User: An arginine on one helix of this target, Bacillus acyl carrier protein, is ringed by side chains from both chains of an antibody Fv.

Target: MSETISKKVRLIISDVAEMEIEQIDFNSDLIDDLGIDSMMTLEIVTELERTFHIKLEEEELQDITDVNSVIEVVSKKIK

Starting Fv: VH: QVQLQESGGGLVNLGGSMTLSCVASGFSFEDREMSWVRQTPEKTLELVAAIDDEGEDAYYPDTLKGRVTISRDNAKKTLYLQMSSLNFEDTALYYCARFHFKSYSFGYWGQGTTVTVSS VL: DIELTQSPPSLPVSLGDQVSISCRSSQSLLDDVGTNLLHWYLQKPGQSPKLVIYKASNRASGVPDRFSGSGSGTDFTLKISRVAAEDLGLYFCSQSLQLPFTFGSGTKLEIK

The two are predicted to dock like this:
Amino acid sequence: MSETISKKVRLIISDVAEMEIEQIDFNSDLIDDLGIDSMMTLEIVTELERTFHIKLEEEELQDITDVNSVIEVVSKKIK
Amino acid sequence: QVQLQESGGGLVNLGGSMTLSCVASGFSFEDREMSWVRQTPEKTLELVAAIDDEGEDAYYPDTLKGRVTISRDNAKKTLYLQMSSLNFEDTALYYCARFHFKSYSFGYWGQGTTVTVSS
Amino acid sequence: DIELTQSPPSLPVSLGDQVSISCRSSQSLLDDVGTNLLHWYLQKPGQSPKLVIYKASNRASGVPDRFSGSGSGTDFTLKISRVAAEDLGLYFCSQSLQLPFTFGSGTKLEIK
Repeated sequence: MSETISKKVRLIISDVAEMEIEQIDFNSDLIDDLGIDSMMTLEIVTELERTFHIKLEEEELQDITDVNSVIEVVSKKIK
Repeated sequence: QVQLQESGGGLVNLGGSMTLSCVASGFSFEDREMSWVRQTPEKTLELVAAIDDEGEDAYYPDTLKGRVTISRDNAKKTLYLQMSSLNFEDTALYYCARFHFKSYSFGYWGQGTTVTVSS
Repeated sequence: DIELTQSPPSLPVSLGDQVSISCRSSQSLLDDVGTNLLHWYLQKPGQSPKLVIYKASNRASGVPDRFSGSGSGTDFTLKISRVAAEDLGLYFCSQSLQLPFTFGSGTKLEIK
């Protein structure tokens, strides 16, 4: 379950950032390592919400800094 | 560089069967959902089949169910389309295509392989 | 299935013209997160389709700014403000709101 979620999260991030999935490490910082700005963050959130049929609230978005934190937030919301 | 190369088309008799292949390179094929889309001689585009990254879930339009099977071999980075009970409406140029999450659409298409059904 | 109706089916032009292509959907293409899942492809002669506009109004990478998309819900327009020779070919709209993904019937952009 979490591996499928993990893969889809990484695919969404890689597509928005225009990178290959192999370039996306779980510990990569979204801003500093992947160059993800605020507009790209909104795109990623939108695609996560569409893909997983969830709604991410502002409080949950505050916890997002790296790829692992995105996976954790999405995983908690799906449960 | 993403590349998708279809093959296996050609002339086939009415009621016959054939298998198309699509070899992928330049991306992590095993992580990507893939689809077959065909273009009729009238230039109409239609989805033929779609498959998830592991090959466990497949989608077929109702009009094609029962005679079309999509499959994949992730070790060979190859997508397949098996068709049976072919009729004249199956004459088309068959593309494999890769879904892209940012655009939420088919961002990458192969060159296509032509299937011609004759009597 | 969601039907997409394109007009016109053929659009003869002179280079430098401004043109518009219409796509109308049988149902709204606005999804639950506020995105119109309507896309535009160009198929040049002898080539596979290539994405030009995605999500109604976003240009795909490498697409010149003379291409613009607009519309929401059921009615969408692709505009090309100074048609160049490389813009000629067959244009399709497409939806990805629900399976099966469907395509418009096409608009052929060609020289008068």

What surrounds it?

Advisor: That is Arg50, met by HC Tyr104 and LC Asp31, Val33, Thr35 and Leu37. HC and LC mark the binder's heavy and light chains, each numbered sequentially; unmarked residues are the target's. All structures and binding outcomes here are computed predictions, not measurements.

User: HC Phe101 packs against Leu11, Ile12 and Asp15, and LC Asp31 forms a salt bridge with Arg50. How does a variant with HC Phe101Leu and LC Asp31Arg rank?

Advisor: Far below the starting baseline in predicted binding, with no reliable pose. Arginine facing Arg50 may be repelled, but either substitution could be responsible.

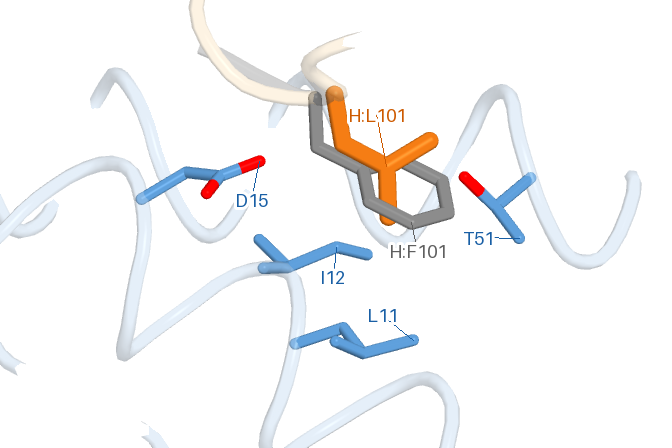
HC Phe101Leu near Leu11, Ile12 and Asp15, with the old side chain gray, the new orange and target residues blue. The close-ups each come from a single predicted structure, whose polar contacts are dashed; the text goes by what most predictions agree on, which may be fewer bonds.

User: Is binding better or worse with only LC Asp31Glu at that salt bridge?

Advisor: Much worse, the prediction says, and the Fv has no clear placement. The charge is kept, so side-chain length probably matters.

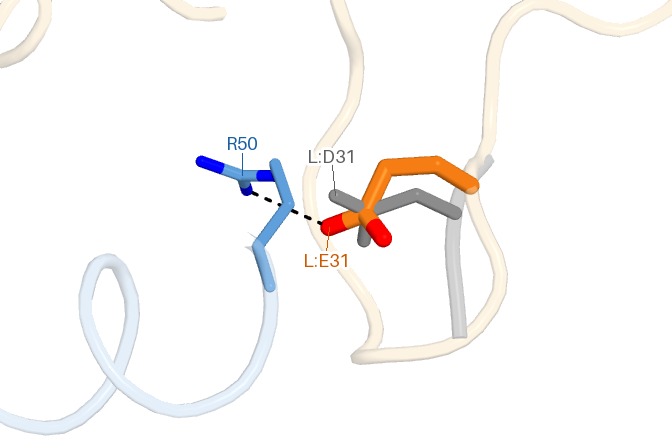
LC Asp31Glu beside Arg50.

User: HC Tyr104 lies against Arg50. Would HC Tyr104Asn disrupt binding?

Advisor: Yes, severely in the model, which finds no dependable pose. Asparagine plausibly lacks the reach and broad face that tyrosine offers an arginine.

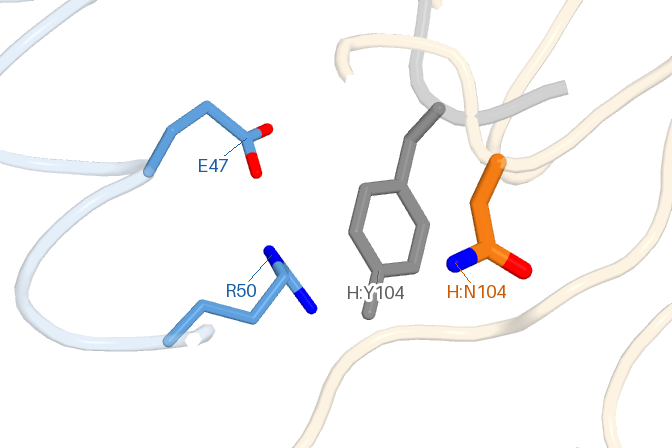
HC Tyr104Asn near Glu47 and Arg50.

User: Are HC Phe101Gly and LC Asp31Trp tolerated, at the Leu11 patch and the Arg50 bridge?

Advisor: No, predicted affinity falls sharply and the pose is uncertain. A packing ring and a charge vanish together, so their effects cannot be separated.

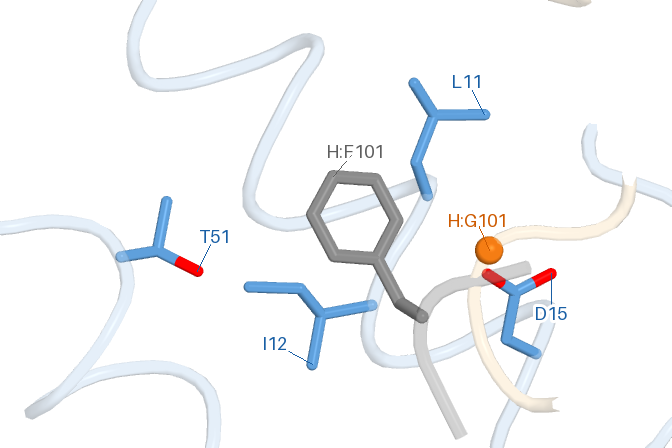
HC Phe101Gly near Leu11, Ile12 and Asp15.

User: Would HC Tyr104Phe loosen the hold at Arg50?

Advisor: Yes, the modelled hold weakens greatly, without a settled pose. A ring alone seems insufficient, though the contacts do not reveal what the hydroxyl adds.

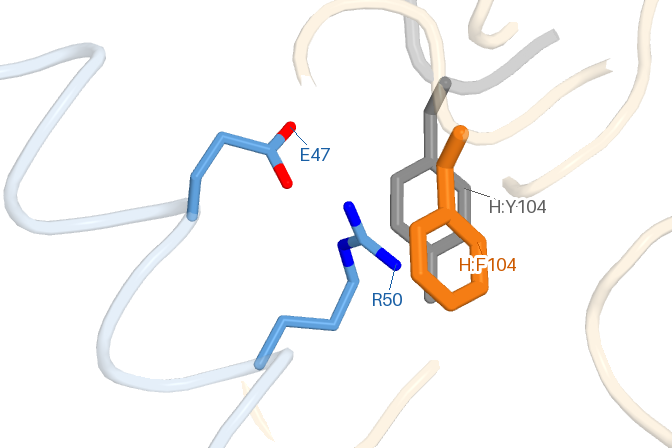
HC Tyr104Phe near Glu47 and Arg50.

User: HC Ser28 hydrogen-bonds to Glu22, and LC Leu37 touches Arg50. Where do HC Ser28His and LC Leu37Asp rank together?

Advisor: Below the baseline in predicted binding, with no trustworthy pose. Either the lost hydrogen bond or the lost packing might explain it.

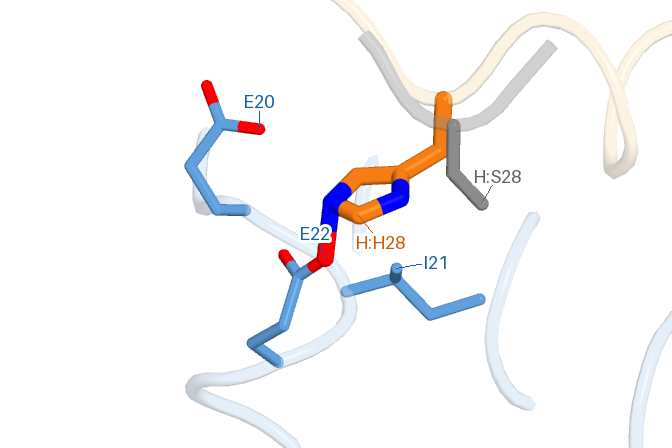
HC Ser28His near Glu20, Ile21 and Glu22.

User: HC Phe27 grazes Glu20, and HC Asp31 touches Ile21 and pairs with Lys7. Is binding better or worse with HC Phe27Tyr, Asp31Val and Phe101Lys plus LC Asp31Trp, which also alter the Leu11 and Arg50 contacts?

Advisor: Far worse, as computed, and no convincing pose emerges. Lysine probably suits the hydrophobic patch poorly, but it is only one suspect.

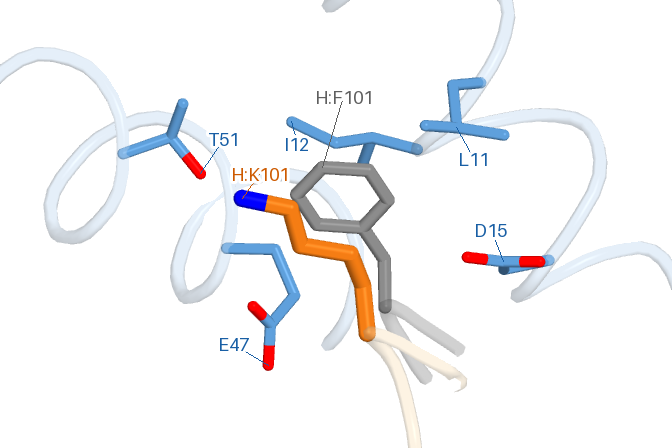
HC Phe101Lys near Leu11, Ile12 and Asp15.

User: Besides pairing with Lys7, HC Asp31 sits near the like-charged Glu22. Would HC Asp31Gln disrupt binding?

Advisor: No, it enhances predicted binding and becomes the baseline. Glutamine keeps the Ile21 contact and gives up the salt bridge; relief from Glu22's repulsion may outweigh that loss here.

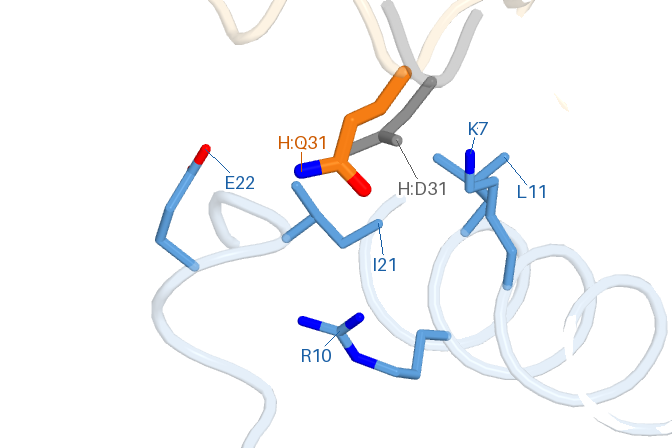
HC Asp31Gln near Lys7, Ile21 and Glu22.

User: HC Lys102 touches Asp15 and Val16 and pairs with Glu18. Is HC Lys102Arg tolerated?

Advisor: Yes, and predicted affinity improves greatly, so it is carried forward. Arginine packs against Val16 and bridges both Glu18 and Glu43, probably because its broad charged tip can span two carboxylates. Elsewhere, HC Arg32 and Arg98 gain salt bridges with Glu20.

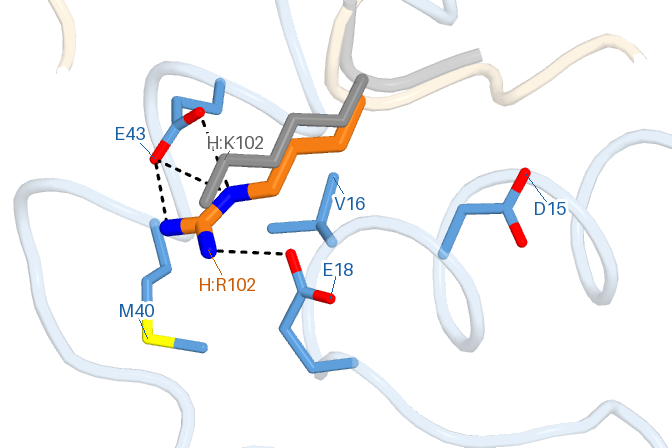
HC Lys102Arg near Val16, Glu18 and Glu43.

User: LC Tyr54, in the framework, hydrogen-bonds to Glu43. Would LC Tyr54Ser loosen the hold?

Advisor: Yes, the predicted hold is far looser and the placement unclear. Serine's hydroxyl presumably cannot reach Glu43.

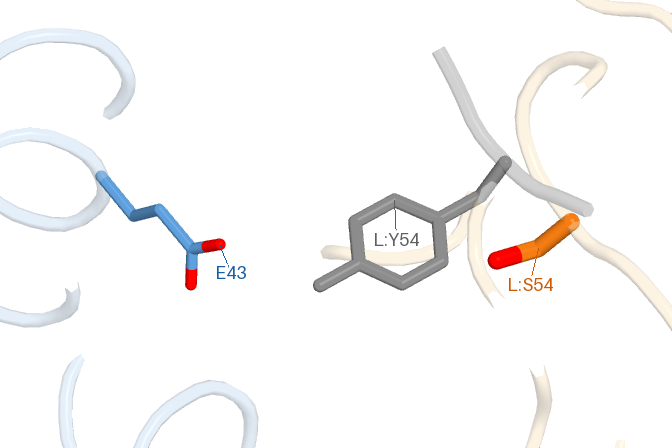
LC Tyr54Ser beside Glu43.

User: HC Phe99 makes no lasting target contact, while HC Phe101 covers Leu11 and Ile12. How do HC Phe99Leu and Phe101Trp rank together?

Advisor: Far below the baseline in predicted binding, with no firm pose. Tryptophan may be too bulky, or leucine may support the loop poorly.

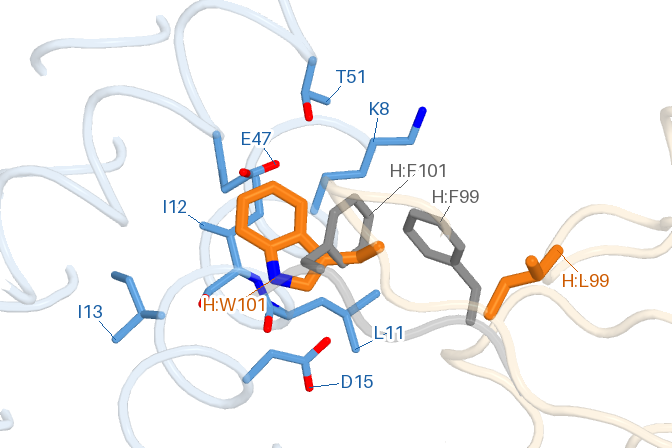
HC Phe101Trp and Phe99Leu, overlaid on the baseline's pose, near Leu11, Ile12 and Asp15.

User: HC Gln31 touches Lys7 and Ile21, HC His100 and Phe101 bond to Asp15, and HC Arg102 bridges two glutamates. Is binding better or worse with HC Gln31Asp, His100Ser, Phe101Leu and Arg102Lys?

Advisor: Much worse, by prediction. Aspartate regains both the Lys7 bridge and the Glu22 repulsion, serine scarcely reaches Asp15, and leucine retains Leu11 and Ile12 but stops packing against Asp15. The Glu43 and Glu20 bridges disappear, so undoing the arginine is a likely contributor.

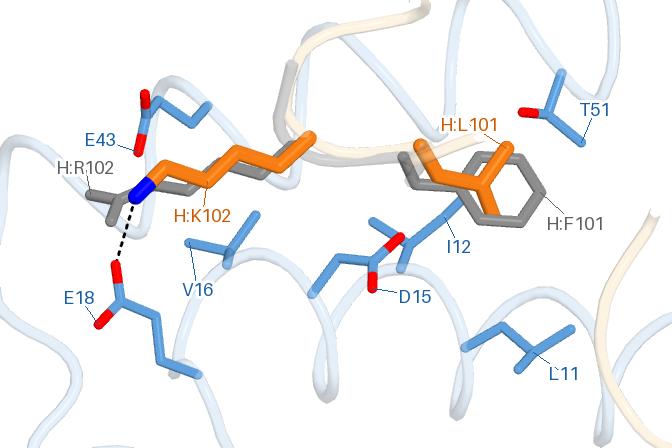
HC Arg102Lys and Phe101Leu near Leu11, Asp15, Glu18 and Glu43.

User: Would HC Gln31Val and Arg98Ser disrupt binding, given their positions at Lys7 and Ile21, and at Glu20?

Advisor: No, predicted binding looks undisturbed, and the baseline stays. Valine adds packing against Leu11 and HC Glu54 pairs with Lys7, perhaps offsetting the lost Glu20 bridges.

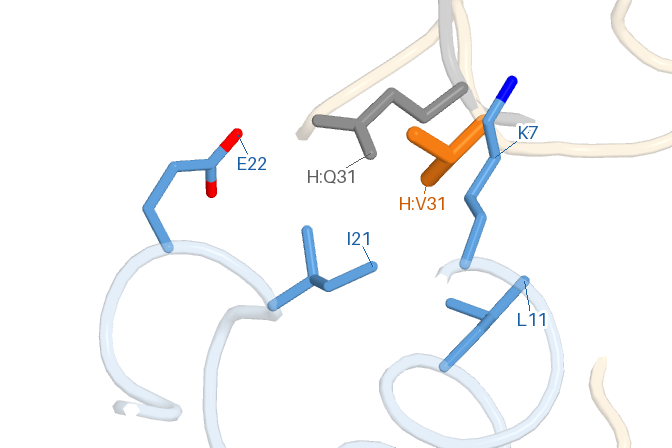
HC Gln31Val near Lys7, Leu11 and Ile21.

User: HC His100 bonds to Asp15's backbone, beside HC Phe101 on the Leu11 patch. Are HC His100Asn and Phe101Tyr tolerated?

Advisor: Yes, computed affinity even improves, and both join the baseline. Tyrosine keeps phenylalanine's contacts, while asparagine touches Asp15 without that hydrogen bond. LC Ser61 gains a bond to Glu18, and HC Arg32 loses Glu20. These shifts do not clearly explain the gain or credit either substitution.

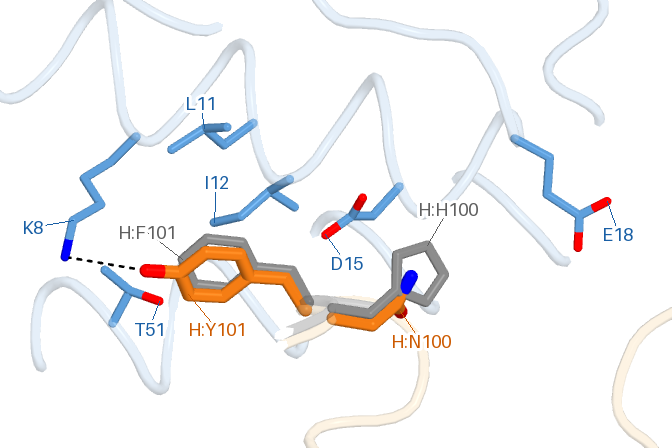
HC Phe101Tyr and His100Asn near Leu11, Ile12 and Asp15.

User: Would LC Tyr54Leu, at the Glu43 hydrogen bond, loosen the hold?

Advisor: Yes, it loosens in the model. Leucine makes no lasting target contact, and the HC Arg98 bridge to Glu20 goes too. Taken with serine, this suggests the position needs both reach and a hydrogen-bond donor.

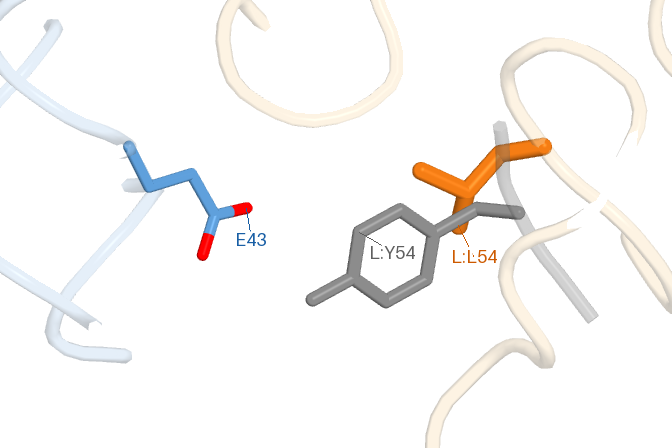
LC Tyr54Leu beside Glu43.

User: HC Gln31 still rests against Lys7 and Ile21. Where does HC Gln31Asp alone rank?

Advisor: Level with the baseline in predicted binding, so glutamine stays. Aspartate trades Ile21 packing for the Lys7 bridge. Glutamine's earlier advantage apparently depends on the surrounding residues.

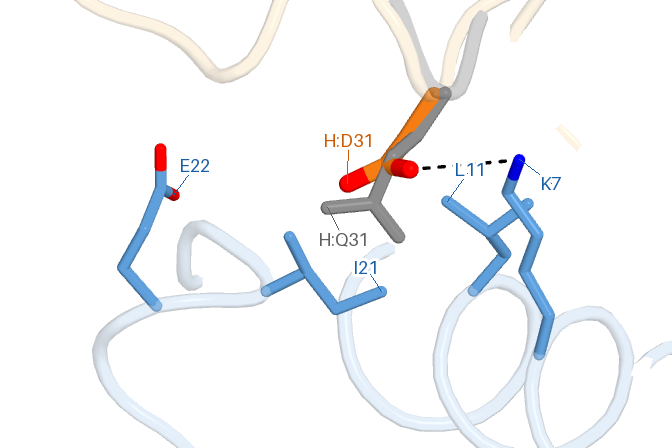
HC Gln31Asp near Lys7, Ile21 and Glu22.

User: LC Val33 touches Thr46, Glu49 and Arg50, while HC Asp57 and LC Phe101 have no steady target contacts. Is binding better or worse with HC Gln31Asp and Asp57Asn plus LC Val33Ile and Phe101Trp?

Advisor: Better, as predicted, and all four are kept. Aspartate pairs with Lys7, isoleucine touches Glu49 and Arg50 but not Thr46, and the other two stay off the target. HC Gln31Asp alone makes little difference, so the gain probably involves the others, though the contacts do not show how.

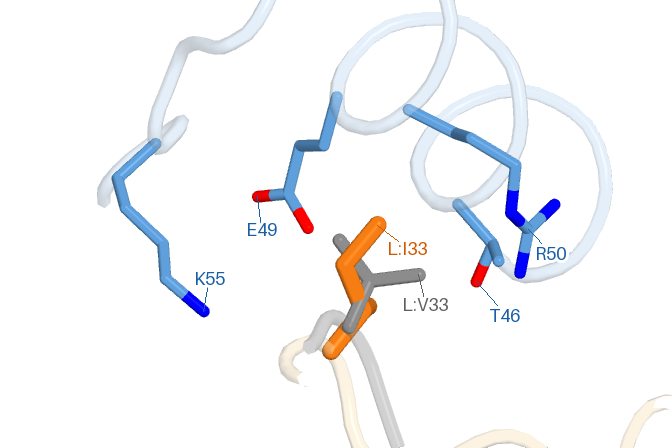
LC Val33Ile near Thr46, Glu49 and Arg50.

User: Which design is best overall?

Advisor: This last variant, which has a confident modelled interface and is predicted to bind far better than the start. It carries HC Asp57Asn, His100Asn, Phe101Tyr and Lys102Arg, with LC Val33Ile and Phe101Trp.

Final Fv: VH: QVQLQESGGGLVNLGGSMTLSCVASGFSFEDREMSWVRQTPEKTLELVAAIDDEGENAYYPDTLKGRVTISRDNAKKTLYLQMSSLNFEDTALYYCARFNYRSYSFGYWGQGTTVTVSS VL: DIELTQSPPSLPVSLGDQVSISCRSSQSLLDDIGTNLLHWYLQKPGQSPKLVIYKASNRASGVPDRFSGSGSGTDFTLKISRVAAEDLGLYFCSQSLQLPWTFGSGTKLEIK

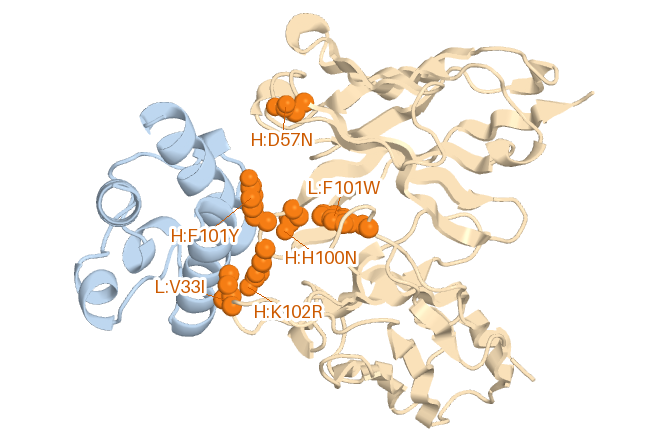
The final complex, with the target pale blue, the binder pale orange and side chains that differ from the start as orange spheres.

User: What does this target want from a binder?

Advisor: Around Arg50, the predictions favor aspartate at LC 31 and tyrosine at HC 104, with hydrophobic side chains at LC 33 and 37. They favor arginine at HC 102 to span Glu18 and Glu43, and tyrosine at LC 54 to bond with Glu43. The Leu11 and Ile12 patch suits tyrosine or phenylalanine at HC 101; other residues there appear only in combinations, all ranking far lower. HC 31 is more forgiving.

They argue against returning HC 102 to lysine, replacing the tyrosine at HC 104 or LC 54, or assuming a conservative swap is safe beside Arg50, where one added methylene or one missing hydroxyl sharply lowers predicted binding.